The binder covers a patch of the Sulfuricurvum dinitrogenase iron-molybdenum cofactor biosynthesis protein made up of two loops, a strand and one face of a helix. Leucine and isoleucine side chains lie there among polar and acidic groups. The binder is a nanobody, whose binding loops are CDR1, CDR2 and CDR3. Nothing here is measured: all structures and effects on binding are computed predictions.

Target sequence: MHQRIVFPTNEHHGLLSKRDAHFGRANFYTVVKIGADGTIEDVAVVKNEGHKESGCGGAVENICALGADALIVSGIGGSPLKGFAQKGLSVYYDNTSFNVQQSLLAFLDKQLPKMQPEMSCSHH

Starting nanobody: QVQLVESGGGLVQVGGSLRLSCVVSGSVFDWLYIGWYRQAPGKRREMVADINIYGSKKYAGSVKGRFTISRDNAKKTSYLQMNNVKPEDTGVYYCRLVYDRIYWGQGTQVTVSS

Computed backbone of the complex, before any changes:
């Protein structure tokens, strides 16, 4: 099973890029493609061109347009999390990894918890 | 800049052995994976062996038990030990590094003759 995993980043240095805590305002999205055998097949960096105009609502659409299966965040509000869930994109939490490489290894080792939107309309 | 230089390719008889080396140059530290891929004429490039930063190894089914990958982080080198080679092992062998992004070497030819 192929997976495309998105990391919001401050830099365009691939796996070495520092992760950005603000997924919607990140300058870049670093996209890692994982093959069915767990092999890293590609590392791409996409510039976040919508962050100045759309705010966080547009960020959900922009990230989903990358064809991602998973997004790794250090934090996310309830409204965007629900938006990703409605689009079928899984969101995982990582507040300790410095760069994409560390976060990716933690994700592949299944060490990152999957975030679930609340079942009620309460705030996150 | 990051460069990968393969060596050790050449002519080897069926059933023989050959050792390939890949030296990584440049400012590269704690690379995530290094591995070997091969391409026969008219075929797609295929994974042969891969080893991650923790030493975990993967092999193509066609080489399992005959080939061994290793890495020496101090020398920035990966080795592919090819034993009991078969005609189907003929091809260009490429070193692949996963660091900040994916890097490829220029390749070294291995030709298995009877």
């Amino acid at each position: 099973m192929h997976q495309r995993i998105v990391f919001p980043t401050n830099e365009h240095h691939g796996l070495l890029s520092k992760r950005d805590a603000h997924f919607g305002r990140a300058n870049f999205y670093t996209v890692v493609k994982i093959g069915a055998d767990g092999t890293i097949e590609d590392v791409a960096v996409v510039k976040n061109e919508g962050h100045k105009e759309s705010g966080c609502g547009g960020a959900v659409e922009n990230i989903c347009a990358l064809g991602a299966d998973a997004l790794i965040v250090s934090g996310i509000g309830g409204s965007p999390l629900k938006g990703f869930a409605q689009k079928g994109l899984s969101v995982y939490y990582d507040n300790t990894s410095f760069n994409v490489q560390q976060s990716l290894l933690a994700f592949l080792d299944k060490q990152l918890p999957k975030m679930q939107p609340e079942m009620s309309c309460s705030h996150h | 800049q990051v460069q990968l230089v393969e060596s050790g390719g050449g002519l080897v008889q069926v059933g023989g052995s050959l050792r390939l080396s890949c030296v990584v140059s440049g400012s590269v530290f704690d690379w995530l994976y290094i591995g070997w891929y091969r391409q026969a004429p008219g075929k797609r490039r295929e994974m042969v062996a891969d080893i991650n930063i923790y030493g975990s190894k993967k092999y193509a089914g066609s080489v399992k038990g005959r080939f061994t990958i290793s890495r020496d982080n101090a020398k920035k080198t990966s080795y592919l030990q090819m034993n009991n080679v078969k005609p189907e092992d003929t091809g260009v062998y490429y070193c692949r590094l996963v660091y900040d992004r994916i890097y490829w070497g220029q390749g070294t030819q291995v030709t298995v003759s009877s």

Residues are numbered sequentially along each chain, not by an antibody scheme. At the start, CDR1 meets target I40 and the helix residues Q101 and L105, while CDR2 reaches target D37 and L105. CDR3 lies against target L15, L16 and the stretch from I40 to D42.

## Variant 1

L32->V with Y33->R is predicted to be very harmful relative to the starting design. Originally, binder L32 rests on target Q101 and L105, and binder Y33 on target I40. The variant has no reliable bound pose, perhaps because valine has less reach and charged arginine is a poor partner for isoleucine.

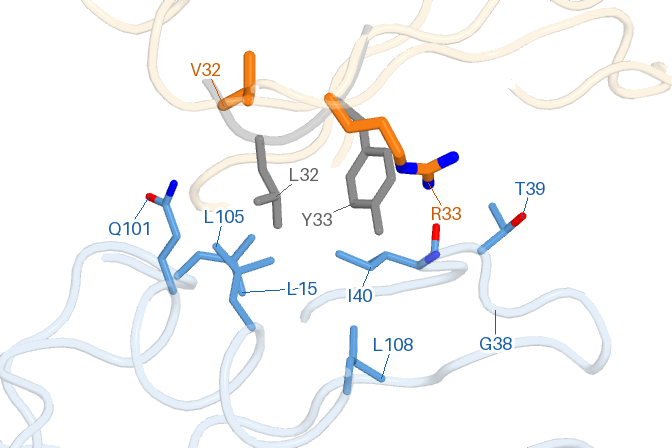
L32->V and Y33->R are laid onto the earlier pose near target I40, Q101 and L105, with old side chains gray, new ones orange and target residues blue. Throughout, dashed lines are the polar contacts of just the one model drawn; some don't hold up in repeat predictions, and the text doesn't count them.

## Variant 2

Combining D30->H, Y33->M and D100->K is predicted to be strongly harmful. Beforehand, binder D30 and D100 make backbone hydrogen bonds to target Q101 and L15, respectively, and D100 also touches target L16. The variant cannot be placed with confidence. Either the altered charges or the loss of the ring over target I40 could be responsible.

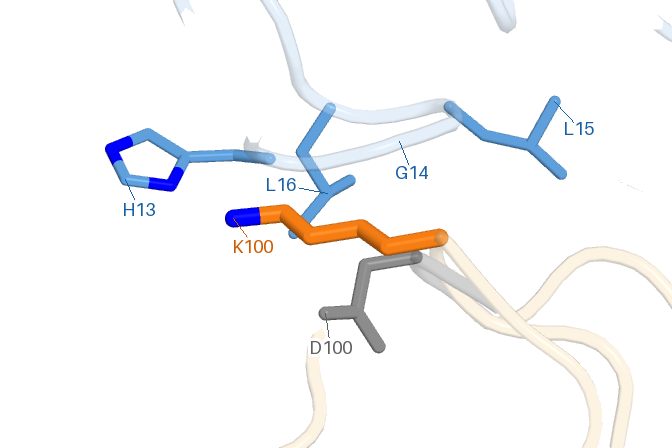
D100->K is overlaid on the earlier pose beside target L15 and L16.

## Variant 3

For L32->S, D50->T and D100->E, the predicted effect is very harmful. Binder D50 only grazes target T39, whereas L32 leans on the target helix. Small, polar serine would give up much of that packing, though no dependable pose emerges to confirm this.

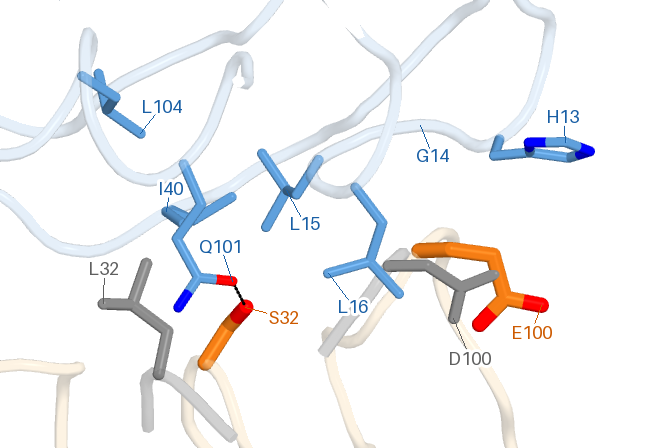
L32->S and D100->E appear with target L15, L16, Q101 and L104.

## Variant 4

Together, L32->Y, Y33->I and D100->L are predicted to be severely harmful. The original residues touch the target's helix, I40 and L16, respectively, and the new contacts are uncertain. All three replacements offer nonpolar surface, which suggests that hydrophobicity alone is not enough.

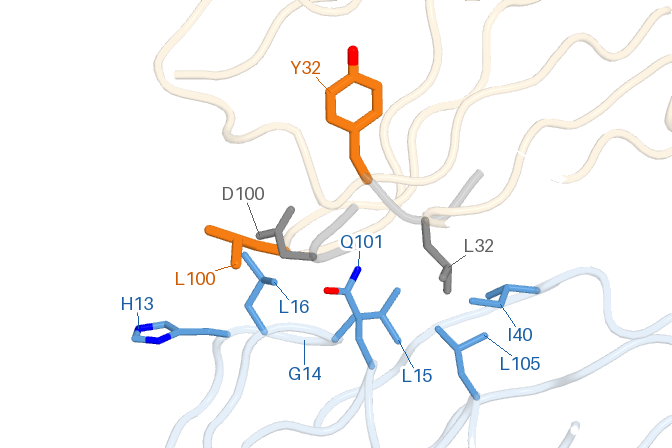
L32->Y and D100->L are shown near target L15, L16, Q101 and L105.

## Variant 5

R96->H is predicted to be harmless, with about the same result as the starting design. Binder R96 donates a hydrogen bond to the backbone of target I40, which the shorter histidine hardly reaches. The contacts do not explain why this loss is tolerated. The substitution is not kept.

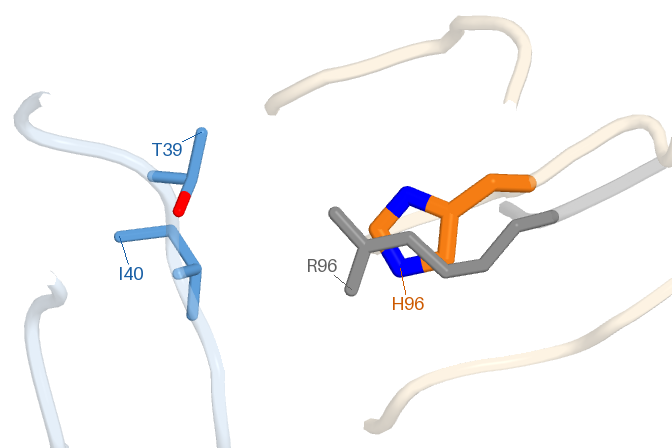
R96->H is shown beside target T39 and I40.

## Variant 6

The set L32->Y, V98->N and R101->Q is predicted to be highly harmful. In the starting design, binder V98 sits against target I40, and binder R101 just brushes target V43. The variant finds no convincing pose. A polar amide beside I40, or a bulky ring replacing leucine at the helix, may be the cause.

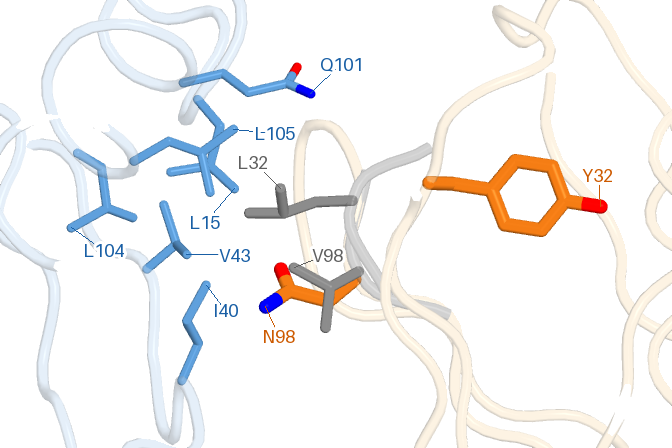
V98->N and L32->Y are laid onto the earlier pose near target I40, V43 and L105.

## Variant 7

A very harmful effect is predicted for Y33->R, Y54->L and D100->N. The two binder tyrosines cover target I40 and L105, and D100 adjoins target L15 and L16. The binder's placement becomes uncertain, plausibly because three parts of the interface are disturbed at once.

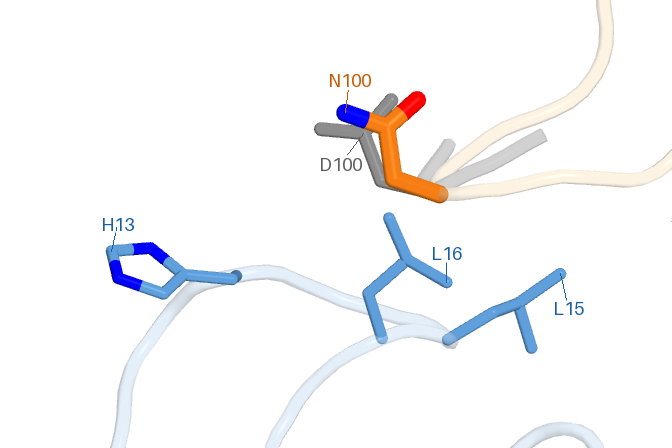
D100->N appears with target H13, L15 and L16.

## Variant 8

On its own, L32->F is predicted to be harmful. Leucine fits against target Q101 and L105, while phenylalanine yields no trustworthy pose. Both are nonpolar, so the ring's size or shape is the likely problem.

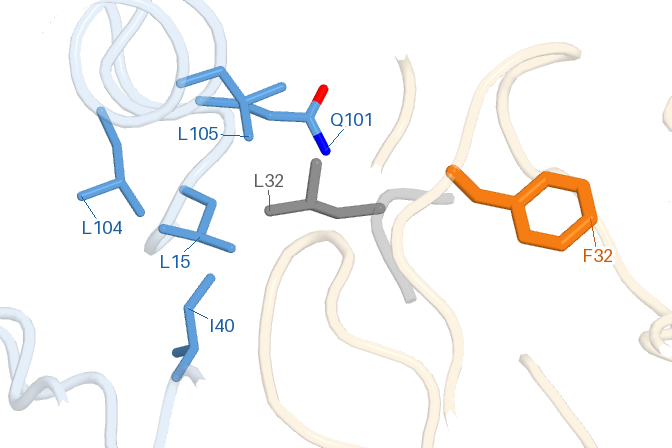
L32->F is shown near target Q101, L104 and L105.

## Variant 9

L32->M, Y33->N and D100->E are jointly predicted to be harmful. The old contacts with target L105, I40 and L16 cannot be traced in the variant, whose pose is unsettled. Methionine stays nonpolar and glutamate keeps the charge, but asparagine offers I40 little to pack against. Any of the three may contribute.

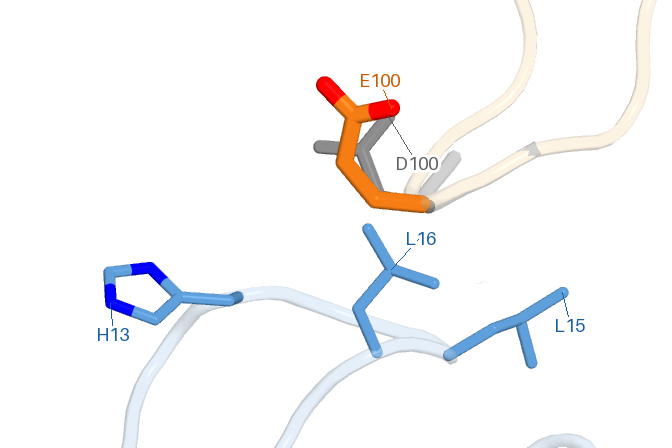
D100->E is overlaid on the earlier pose by target H13, L15 and L16.

## Variant 10

Introducing Y54->F, R96->Y and D100->N is predicted to be very harmful. The original residues engage target L105, the I40 backbone and the L15 backbone, respectively, and no clear pose remains. Every variant altering D100 has fared poorly, but always alongside other substitutions. The starting design is still the best design so far.

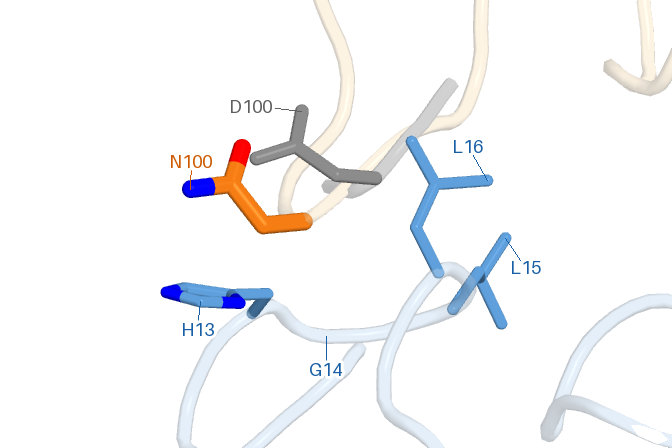
D100->N is drawn beside the target loop from H13 to L16.

## Variant 11

Y54->F paired with Y99->W is predicted to be helpful. Binder F54 retains the contact with target L105, and binder W99 the one with target L16, although the backbone hydrogen bond from binder D30 to target Q101 is lost. More hydrophobic rings may suit these leucines, but neither substitution is tested alone. Both are carried forward.

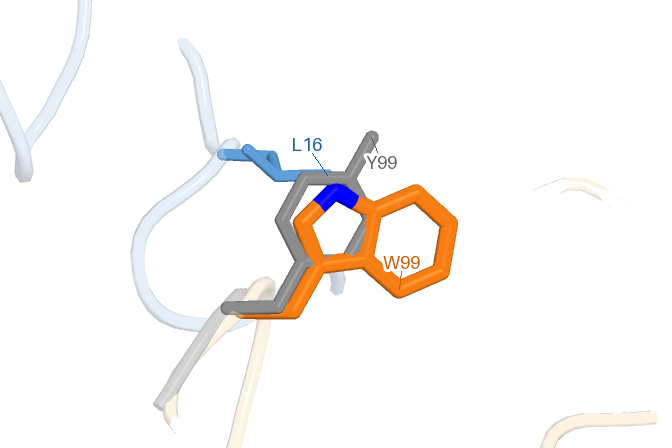
Y99->W is shown against target L16.

## Variant 12

Against the new best design so far, F54->R is predicted to be helpful. Arginine still lies on target L105 and adds a salt bridge to target D109, while binder D30 regains its bond to target Q101. The side chain probably suits this helix because its carbon stem covers the leucine while its positive tip reaches the acid. R54 is kept.

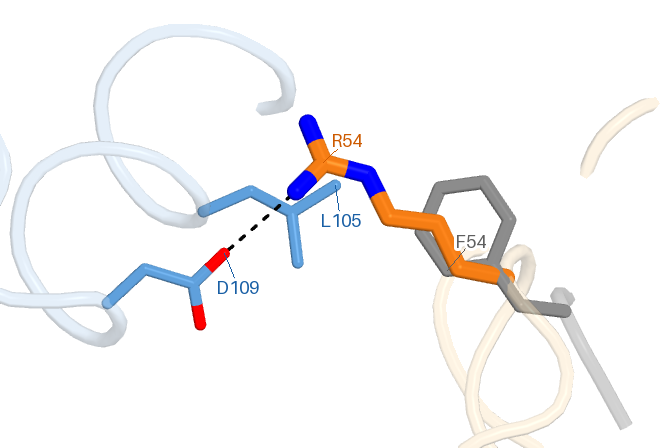
F54->R appears with target L105 and D109.

## Variant 13

Y33->P, R54->F and R101->K are predicted to be harmful compared with variant 12. Binder F54 touches target L105 and L108 but cannot form the salt bridge. Binder P33 meets target L15 instead of I40, and K101, like R101, scarcely reaches target V43.

CDR1 also rearranges its contacts: L32 leaves the helix for target L15, V28 meets target L16, and W31 replaces D30 in bonding to target Q101. The lost charge pair and proline's constraint on the loop are both plausible causes.

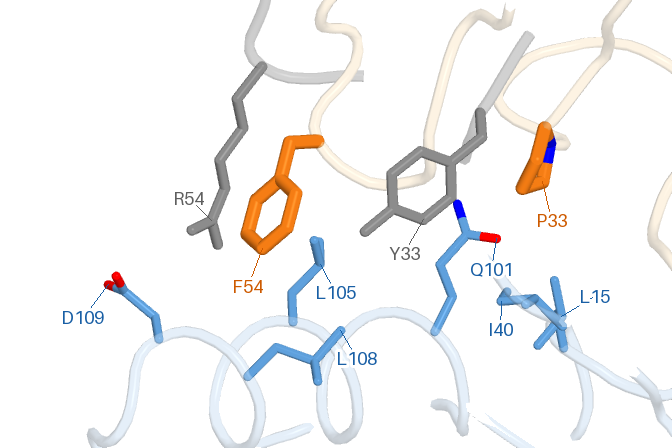
R54->F and Y33->P are shown with target L15, I40, L105 and D109.

## Variant 14

Applied to variant 12, R96->H is predicted to be harmful. As in variant 5, the hydrogen bond to the target I40 backbone gives way to a glancing contact. The cost apparently depends on the rest of the binder, in a way these contacts do not reveal.

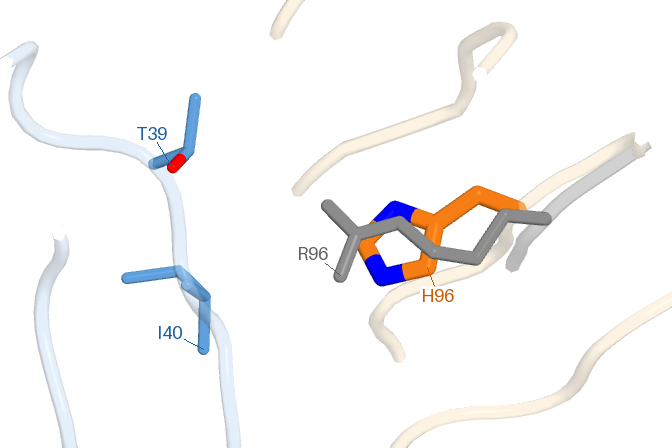
R96->H is drawn next to target T39 and I40.

## Variant 15

The single substitution Y33->R is predicted to be very harmful. Tyrosine covers target I40, whereas arginine leaves the binder without a reliable pose. A likely reason is the cost of burying a charge on nonpolar surface, in contrast to binder position 54, where arginine finds an acidic partner.

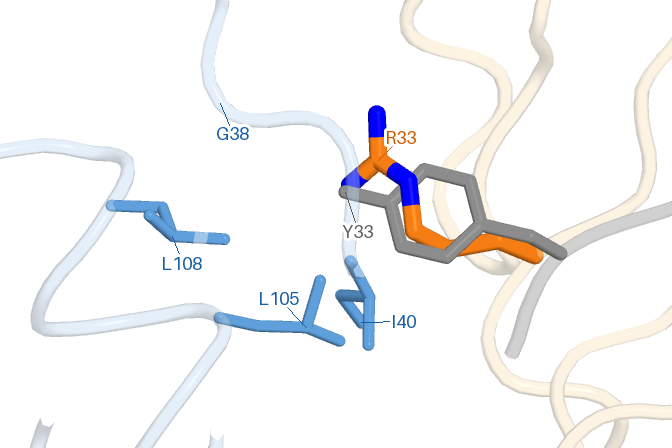
Y33->R appears near target G38, I40, L105 and L108.

## Variant 16

With D30->G, R96->S and W99->F, the predicted effect is strongly harmful. The replaced residues contact target Q101, I40 and L16, respectively, and the variant cannot be positioned with confidence. Each side chain shrinks, so a looser CDR1, a lost hydrogen bond and reduced packing may all contribute. Variant 12 remains the best design so far.

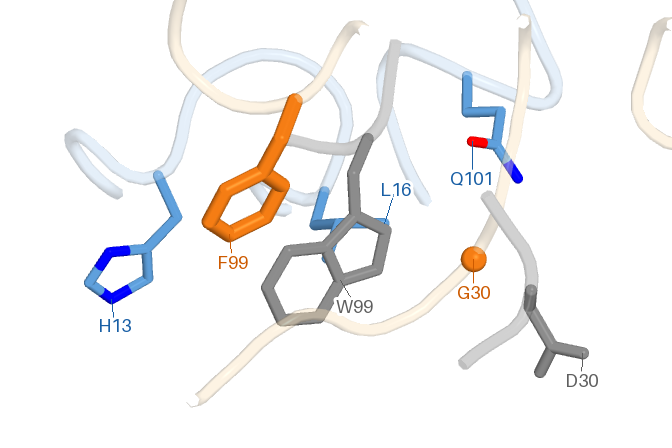
W99->F and D30->G are shown with target H13, L16 and Q101.

## Variant 17

D30->N, Y33->F and W99->Y are together predicted to be helpful, and all three are kept. The pose shifts. Binder position 30 trades its bond to target Q101 for contact with L16, and binder F33 covers target L15 as well as I40. Binder position 99 leaves target L16 to pack against and hydrogen-bond with H13.

In CDR2, N52 now touches target G38 and bonds to the D37 backbone, which binder K58 releases, and I53 gains contact with target L15. Binder L32 comes away from the helix. The benefit may stem from this overall reseating, and no single substitution can take the credit.

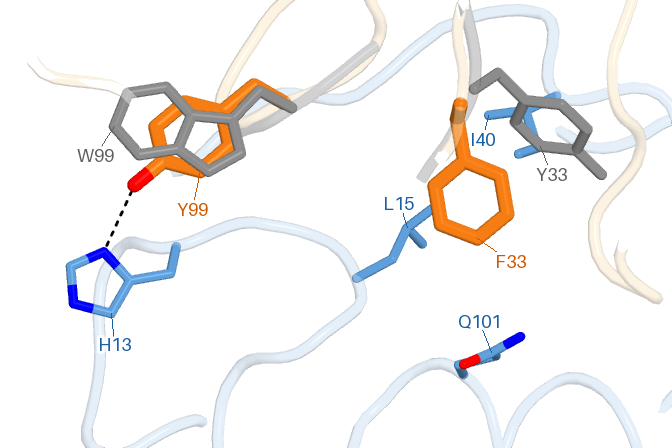
W99->Y and Y33->F appear near target H13, L15 and I40, with the old binder laid onto the new pose.

## The final design

Variant 17 is the best overall. It is predicted to be far better than the start, and its interface is modelled with confidence. The net substitutions are D30->N, Y33->F and Y54->R, since position 99 returns to tyrosine.

Final nanobody: QVQLVESGGGLVQVGGSLRLSCVVSGSVFNWLFIGWYRQAPGKRREMVADINIRGSKKYAGSVKGRFTISRDNAKKTSYLQMNNVKPEDTGVYYCRLVYDRIYWGQGTQVTVSS

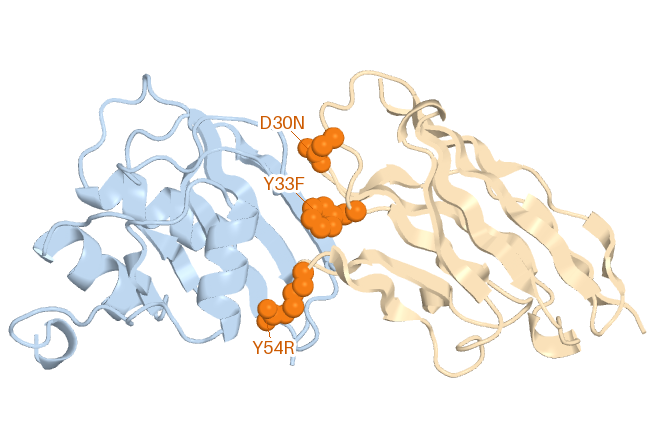
The whole final complex is shown with the target pale blue, the binder pale orange and the side chains that differ from the start as orange spheres.

The predictions favor a nonpolar core over target L15, I40 and L105. Binder position 33 does best with an aromatic ring, and V98 supplies a small hydrophobe against target I40 and V43. Binder I53, though never varied, contacts both target loops and the helix in the final pose.

Around this core, the predictions favor polar groups with specific partners. Binder R54 pairs with target D109, while binder R96 and N52 bond to the target backbone at I40 and D37. An aromatic residue at binder position 99 meets the target loop bearing H13 and L16, joined in the final pose by binder F29 and N30.

The clearest things to avoid are arginine at binder position 33, phenylalanine at 32 in the starting pose, and histidine at 96 in the design carrying R54 and W99. Replacing binder D100 or making V98 polar is also disfavored, although that evidence comes only from combined substitutions.